Designing a nanobody against dUTP diphosphatase

The target is dUTP diphosphatase from Mycoplasmatota, possibly a single domain of it: MNLTELFDMQKKLDKEIEKKCNTLNPKFTKKEMTLNRTIALMVEAGEFINEVQTFKYWKHNKLINKSNILEEFADLLHFYLTLAYENNVYPEFKPFINEYNDINVQFKELFISISNLMNNTTADNIRKSIEIALGSFVMLGYNYSELYQAYFFKNQKNYKRLYSDY

The starting binder is a nanobody (VHH) of 122 residues: QVQLVESGGGSAQPGGSLRLSCAVSGSLFGVVAMGWFRQAPGKQRELVARIMRNIGSTNYADSVKGRFTISRDNGWNTVYLQSNSLKPEDSAVYYCNVLKFSGDLDDFVNYWGQGTQVTVSS

Predicted structure:
Amino acid sequence: MNLTELFDMQKKLDKEIEKKCNTLNPKFTKKEMTLNRTIALMVEAGEFINEVQTFKYWKHNKLINKSNILEEFADLLHFYLTLAYENNVYPEFKPFINEYNDINVQFKELFISISNLMNNTTADNIRKSIEIALGSFVMLGYNYSELYQAYFFKNQKNYKRLYSDY
Amino acid sequence: QVQLVESGGGSAQPGGSLRLSCAVSGSLFGVVAMGWFRQAPGKQRELVARIMRNIGSTNYADSVKGRFTISRDNGWNTVYLQSNSLKPEDSAVYYCNVLKFSGDLDDFVNYWGQGTQVTVSS
Repeated sequence: MNLTELFDMQKKLDKEIEKKCNTLNPKFTKKEMTLNRTIALMVEAGEFINEVQTFKYWKHNKLINKSNILEEFADLLHFYLTLAYENNVYPEFKPFINEYNDINVQFKELFISISNLMNNTTADNIRKSIEIALGSFVMLGYNYSELYQAYFFKNQKNYKRLYSDY
Repeated sequence: QVQLVESGGGSAQPGGSLRLSCAVSGSLFGVVAMGWFRQAPGKQRELVARIMRNIGSTNYADSVKGRFTISRDNGWNTVYLQSNSLKPEDSAVYYCNVLKFSGDLDDFVNYWGQGTQVTVSS
């Protein structure tokens, strides 16, 4: 799965964010920004998993909203793309599916991988975590066209927020 | 590899019912969905119903909503299509489908059965 186009879209957005923020007090070093982005990854992974709802053993009526799942995955992907291009991760990925083909086991591996990259933010740890996240996406039966459209929609929302001064 | 064998097709009168079954054998690793498609003479193959393995959600063509129900056994070795309130426009060859993630590519692979004929008299 090649994400070169998404890397380029994210680089452009981040450059515009940087321009806008440089008219404000700079607050964070690169190291602090990396930490903040890895925390955001953990939060967004939880929000994504919460929309998939497969862990909610107490619920009998799970109302699945595909648009919400795709939006939360795009939020997660946003932080992954910034970490990836900043750490020179090659933009070709092979989605990883756990040997049990179990979505909740996949989500466990996703959380572990984010914890590992939070503790040690290397290109290899970023790649492994992205491949597990993409594995989750394909295990849900979603394809690259759906990934691209969800990311594009979120990218446009981020530009709108940037210029509306949220 | 995955092998698919449909059964339960045949003739029905308008308003009648048929239950289609698909026996699924082989490796289910990477299977993300199972479903039913149909093809009438001179038309393209169309989705009828799909069930997602991991979420369990279903998707139906608008033309069959409320009349058709997809289901499966616990082991995903059989997928069913309960077809109620049949109409002449439901006449087609019905194909069982399995969607499987290909381990070496970003793409999914479709597996198809040989099809079973459903004929609803006019």

Residues are numbered sequentially along each chain, without an antibody numbering scheme. All structures and effects described here are model predictions, untested by experiment.

The site combines loops with parts of helices. In the binder's CDR1, F29 packs on target I97, E99 and N101, and V32 on target M139 and G141. In CDR2, N54 touches target I103 and hydrogen-bonds to the backbone of target M139, while I55 rests on target I64 and L140. In CDR3, F101 meets target P95, I97 and V138, F108 covers target V138, G141, Y142 and N143, and D106 hydrogen-bonds to the backbone of target M1. Each round mutates the best design so far and is compared with it.

Round 1. N54→K + F108→D yields a binder predicted to grip the target far less firmly than the starting design does. No reliable complex emerges, so the new contacts are unknown. A long cation replaces the amide beside target I103, and a carboxylate replaces the ring on target V138 and Y142. Burying charge is costly, which may explain the loss, but either mutation could be responsible.

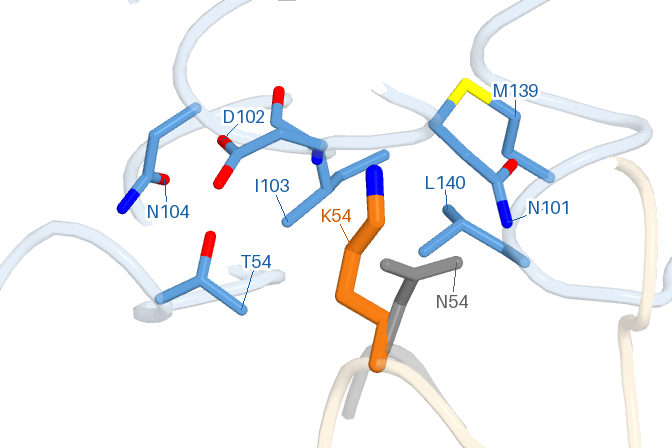
N54→K, overlaid on the earlier pose near target I103 and M139; in close-ups the old side chain is gray, the new one orange and the target blue. These views use one predicted model apiece and draw its polar contacts as dashes; the text follows the consensus of the predictions, so the two can differ.

Round 2. After M34→L + N54→Q, the predicted affinity is much higher. Binder residue 34 has no stable target contact in either form. Q54, one methylene longer than asparagine, trades the backbone hydrogen bond to target M139 for bonds to the backbones of target N101 and I103, and packs on I103 and M139. That extra reach is the likelier cause, though an internal effect of L34 cannot be excluded. Both mutations are carried forward.

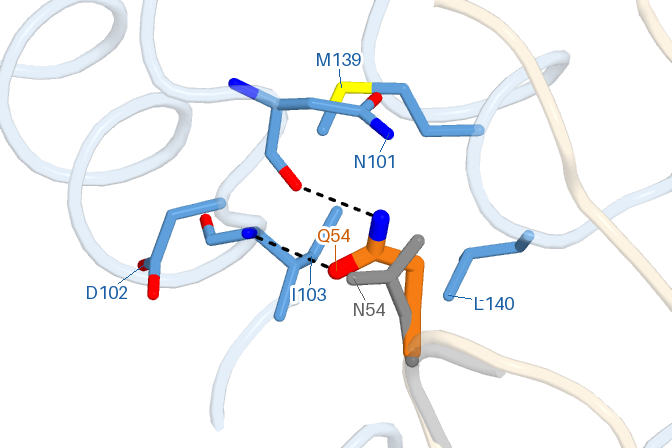
N54→Q with target N101, I103 and M139.

Round 3. F101→Y brings a predicted gain in complex formation. The CDR3 ring packs on target P95 and V138 both before and after, and the added hydroxyl has no identified hydrogen bond to the target. The contacts therefore do not explain the gain, although this single mutation clearly earns the credit. Y101 joins the best design so far.

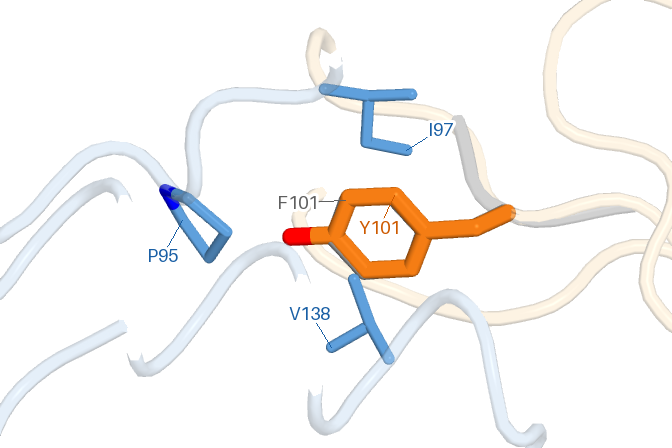
F101→Y with target P95, I97 and V138.

Round 4. For Q54→Y + Y101→W, the computed verdict is much worse. Binder Y54 still packs on target I103 and M139 and hydrogen-bonds to target N101, but both of glutamine's backbone bonds are gone. W101 adds contact with target I97. Elsewhere, binder D104 and L105 engage target M1 as D106 loses its bond there, and binder F29 and I55 each lose a contact. Two larger rings may be shifting the loops, and the pair is dropped.

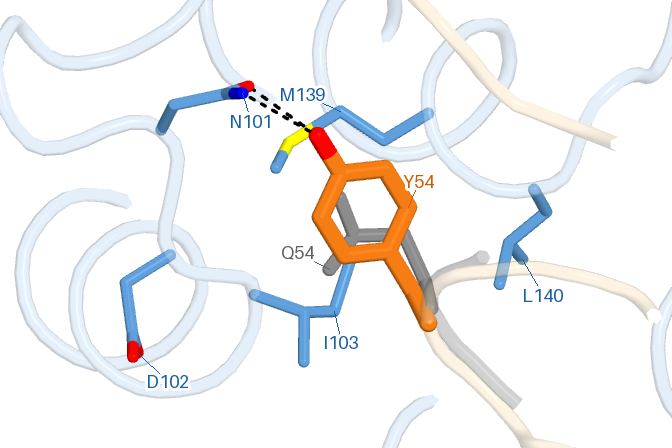
Q54→Y with target N101, D102, I103 and M139.

Round 5. The binder is changed by F29→S + G30→H + Q54→Y, and a severe impairment of binding is predicted. S29 gives up phenylalanine's packing on target I97 and E99, although H30 picks up I97 and bonds to target N101 through its backbone. Y54 keeps the bond to the backbone of target N101 but loses the one to I103. Both Y54 variants lack that bond, which suggests it matters, but neither isolates it. None of the three is kept.

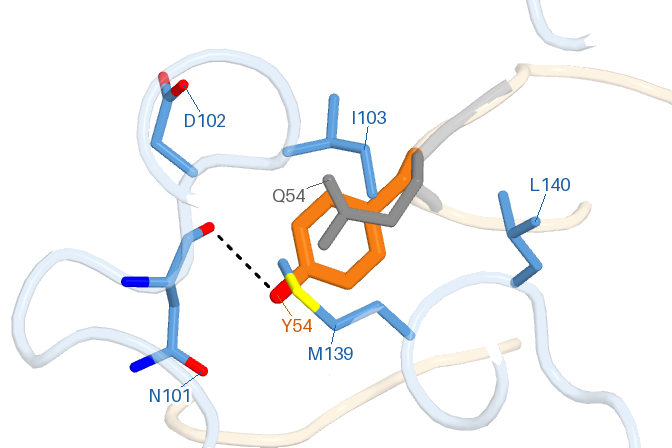
Q54→Y with target N101, I103, M139 and L140.

Round 6. If the binder undergoes M52→S + R53→N + D106→V, its complex is expected to form far less readily. Binder M52 and R53 only graze the target; S52 loses touch, and N53 still brushes target N101. V106 packs on target M1, but its side chain cannot replace aspartate's hydrogen bond. Removing a negative charge near target E92 might seem helpful, yet any benefit is outweighed, perhaps by the lost bond or by changes in CDR2. The variant is set aside.

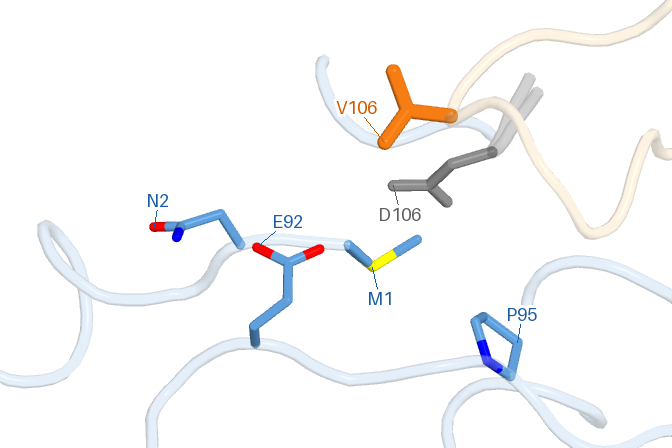
D106→V with target M1, N2, E92 and P95.

Round 7. S57→T yields a binder predicted to grip about as firmly as the best design so far. The added methyl lets this CDR2 residue pack on target I64, which serine did not steadily reach. Meanwhile binder I55 loses contact with target V52, so the two changes may cancel. S57 stays for the next round.

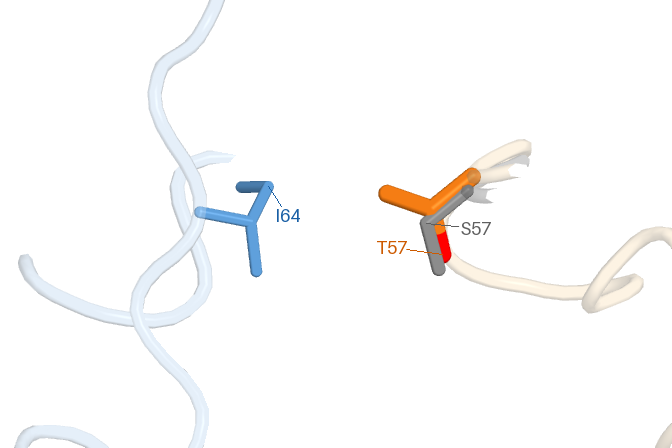
S57→T beside target I64.

Round 8. After F29→L + S57→T + L99→K, the modelled affinity is higher. L29 packs on target I97 and E99, as phenylalanine did, while T57 and K99 only skim target I64 and G141. Three hydrogen bonds to target N101 appear, from the binder's V31 backbone, R53 and Q54. The smaller leucine may let the loops settle around N101. T57 alone was neutral, but the individual contributions here remain unresolved. All three mutations are carried forward.

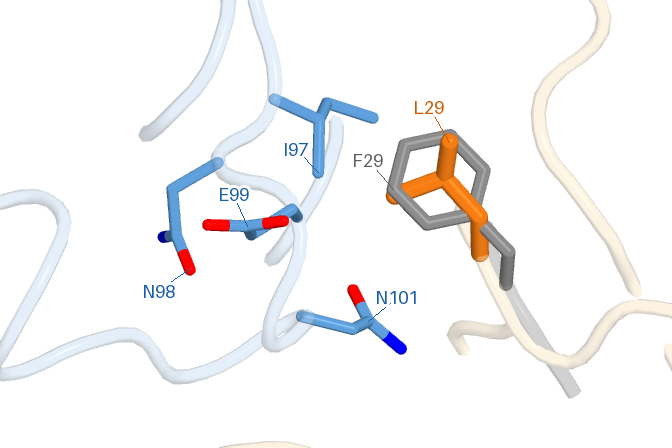
F29→L with target I97, N98, E99 and N101.

Round 9. L28→G + D106→Y brings a large predicted loss in complex formation. Binder residue 28 loses its backbone hydrogen bond to target N101, perhaps because glycine loosens CDR1. Y106 leaves target M1 and lies on target K94 and P95 instead. Binder L29 slides from target I97 to N98, and R53 loses its bond to the target N101 backbone. With two separate regions disturbed, blame cannot be assigned, and neither mutation is kept.

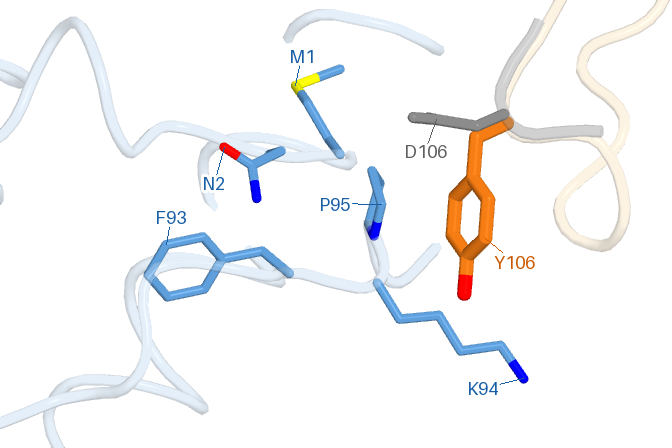
D106→Y with target M1, K94 and P95.

Round 10. For Q54→N + Y101→F + S102→D, the computed verdict is worse. The shorter N54 bonds to the backbones of target I103 and M139 but no longer reaches target N101. Binder F101 keeps tyrosine's contacts with target P95, I97 and V138, and residue 102 stays clear of the target. Two of these mutations restore starting residues, so the loss agrees with rounds 2 and 3. The best design so far is unchanged.

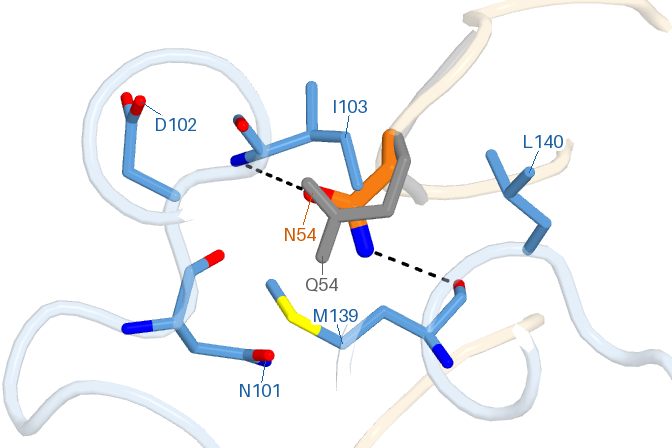
Q54→N with target N101, I103 and M139.

Round 11. The binder is changed by I55→F + Y101→N, and binding is predicted to suffer badly. The model finds no dependable placement for this variant. Binder I55 had fitted against target V52, I64 and L140, where a rigid ring may be too bulky. Asparagine at 101 removes the aromatic face from target P95, I97 and V138. Either could spoil the nonpolar packing, and both are discarded.

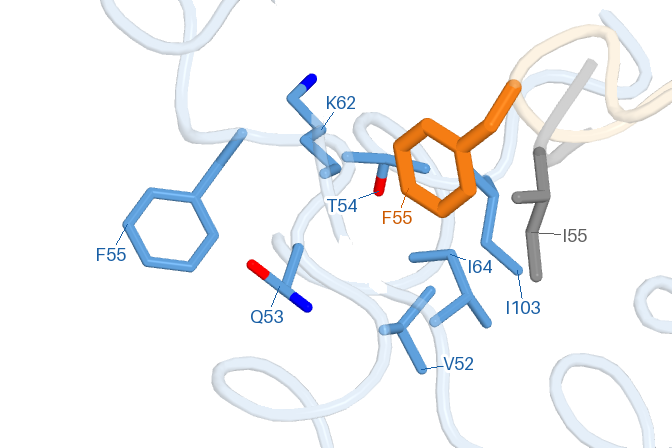
I55→F, overlaid on the earlier pose near target V52, T54 and I64.

Round 12. If the binder undergoes T57→W + Y101→D + F108→Y, its complex is expected to form much less readily. Here too, the docking is too uncertain to read new contacts. D101 would put a charge against nonpolar target P95, I97 and V138, a plausible cause. However, W57 also adds bulk near target I64, and Y108 adds a hydroxyl to a closely packed ring. None is retained.

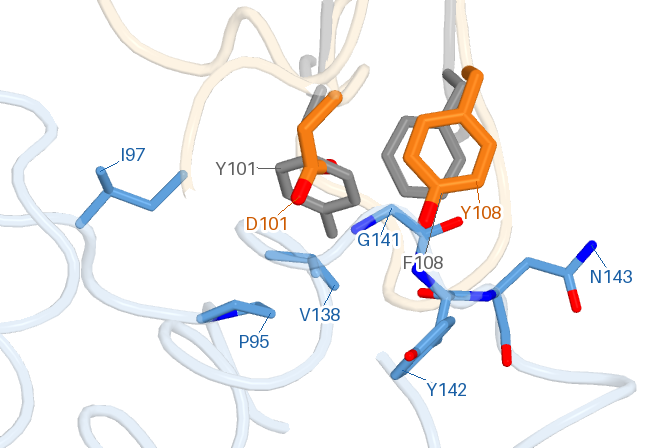
F108→Y + Y101→D, overlaid on the earlier pose near target P95, I97, V138 and Y142.

Round 13. V32→L yields a binder predicted to grip far less firmly. Valine packs on target M139 and G141, whereas leucine meets V138 and M139. Binder L29 leaves target I97, and R53 and D106 lose their hydrogen bonds to the target backbone; new contacts from binder L105 to target M1 and Y144 do not compensate. A single added carbon and a shifted branch point do all this, which suggests a tight fit. V32 stays.

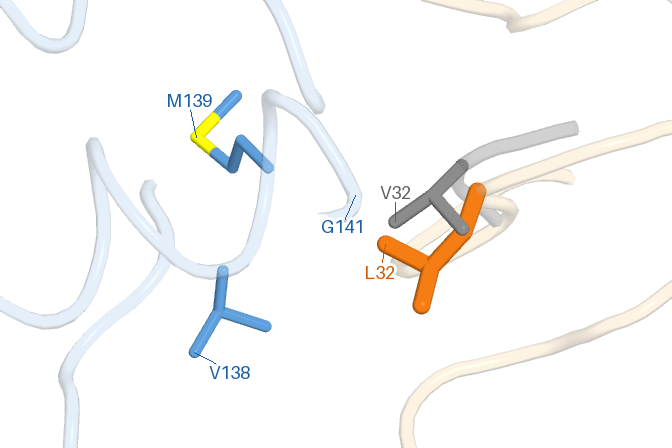
V32→L with target V138, M139 and G141.

Round 14. After V31→T + D106→H, the predicted affinity is lower. Binder T31 preserves the hydrogen bond to target N101, which uses the binder's backbone. H106 loses the bond to target M1 and only brushes M1, F93, K94 and P95. Binder L29 loses target I97 and R53 its backbone partner, while T57 packs on target I64. The local changes point more toward position 106, without proving it. The pair is dropped.

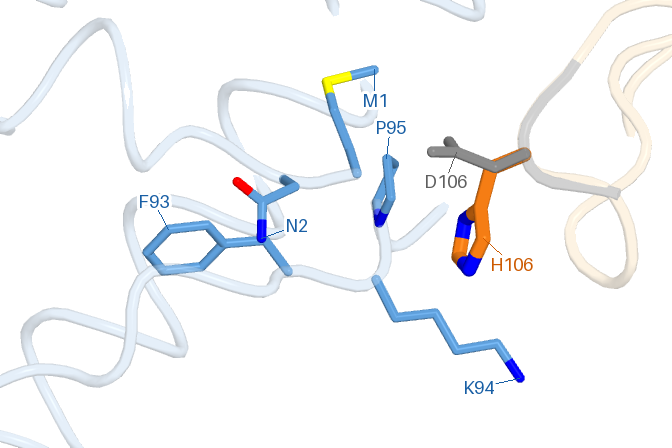
D106→H with target M1, F93, K94 and P95.

Round 15. L29→F + I55→T + F108→G brings a large predicted loss in complex formation. Binder F29 meets target E99 and N101 but misses I97. The smaller, more polar T55 keeps target I64 and loses V52 and L140. G108 has no side chain to cover target V138 and G141 through N143. Binder V31, R53 and D106 also lose hydrogen bonds. The stripped packing probably outweighs new contacts by binder T57 and L105, and the variant is set aside.

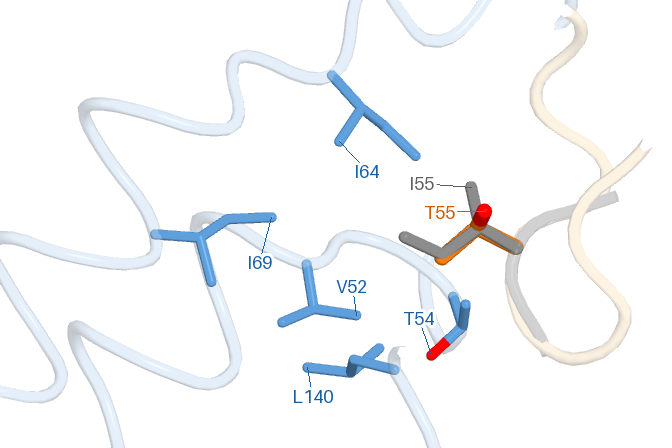
I55→T with target V52, I64 and L140.

Round 16. For G30→Y + K99→Y + D106→P, the computed verdict is much worse. Binder Y30 packs on target I97 while L29 loses it, so one contact seems to displace another. Y99 has no lasting target contact. P106 lets go of target M1 and may also constrain CDR3, and binder R53 loses its bond to the target N101 backbone. These mutations are not kept.

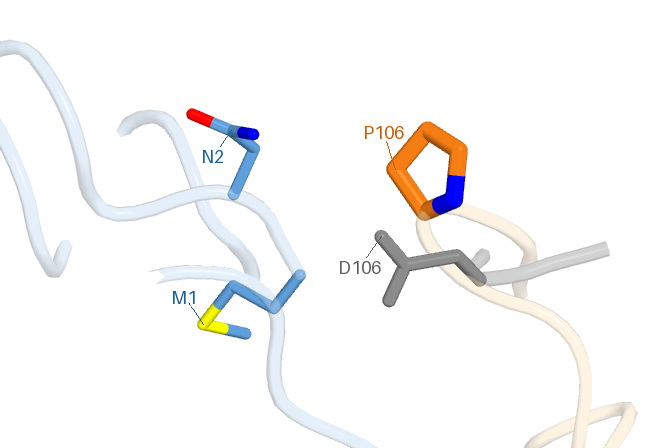
D106→P near target M1 and N2.

The best design overall comes from round 8 and carries F29→L + M34→L + N54→Q + S57→T + L99→K + F101→Y. Its interface is modelled with confidence, and its predicted binding is far stronger than at the start.

Its sequence is: QVQLVESGGGSAQPGGSLRLSCAVSGSLLGVVALGWFRQAPGKQRELVARIMRQIGTTNYADSVKGRFTISRDNGWNTVYLQSNSLKPEDSAVYYCNVKKYSGDLDDFVNYWGQGTQVTVSS

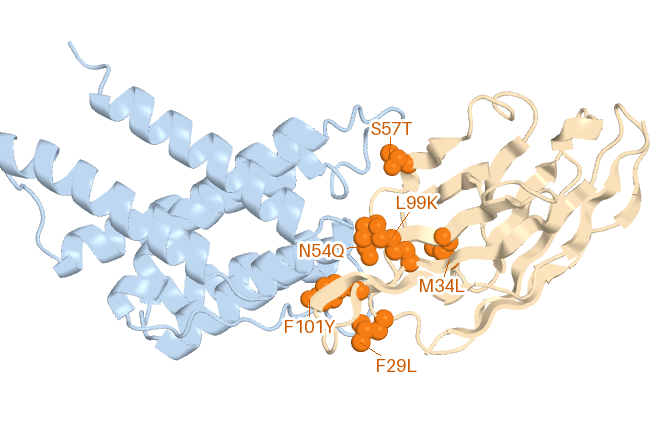
The final complex, with the target pale blue, the binder pale orange and side chains that differ from the start shown as orange spheres.

For this target, the predictions favor a hydrogen-bond network around target N101, supplied by the binder's L28 and V31 backbones, R53 and Q54. Glutamine at 54 has the reach to bond to the backbones of both target N101 and I103. Around this network they favor closely fitted nonpolar side chains on the binder: leucine at 29 on target I97, valine at 32 on target M139 and G141, and isoleucine at 55 on target V52, I64 and L140. In CDR3 they favor tyrosine at 101 on target P95, I97 and V138, phenylalanine at 108 over target V138 and Y142, and aspartate at 106 bonded to target M1, despite the nearby target E92.

The predictions disfavor enlarging binder residue 32, placing a ring at 54 or 55, putting small or charged residues at 101 or 108, and replacing D106. Of these warnings, only the one for position 32 rests on a single mutation; the others are inferred from combinations.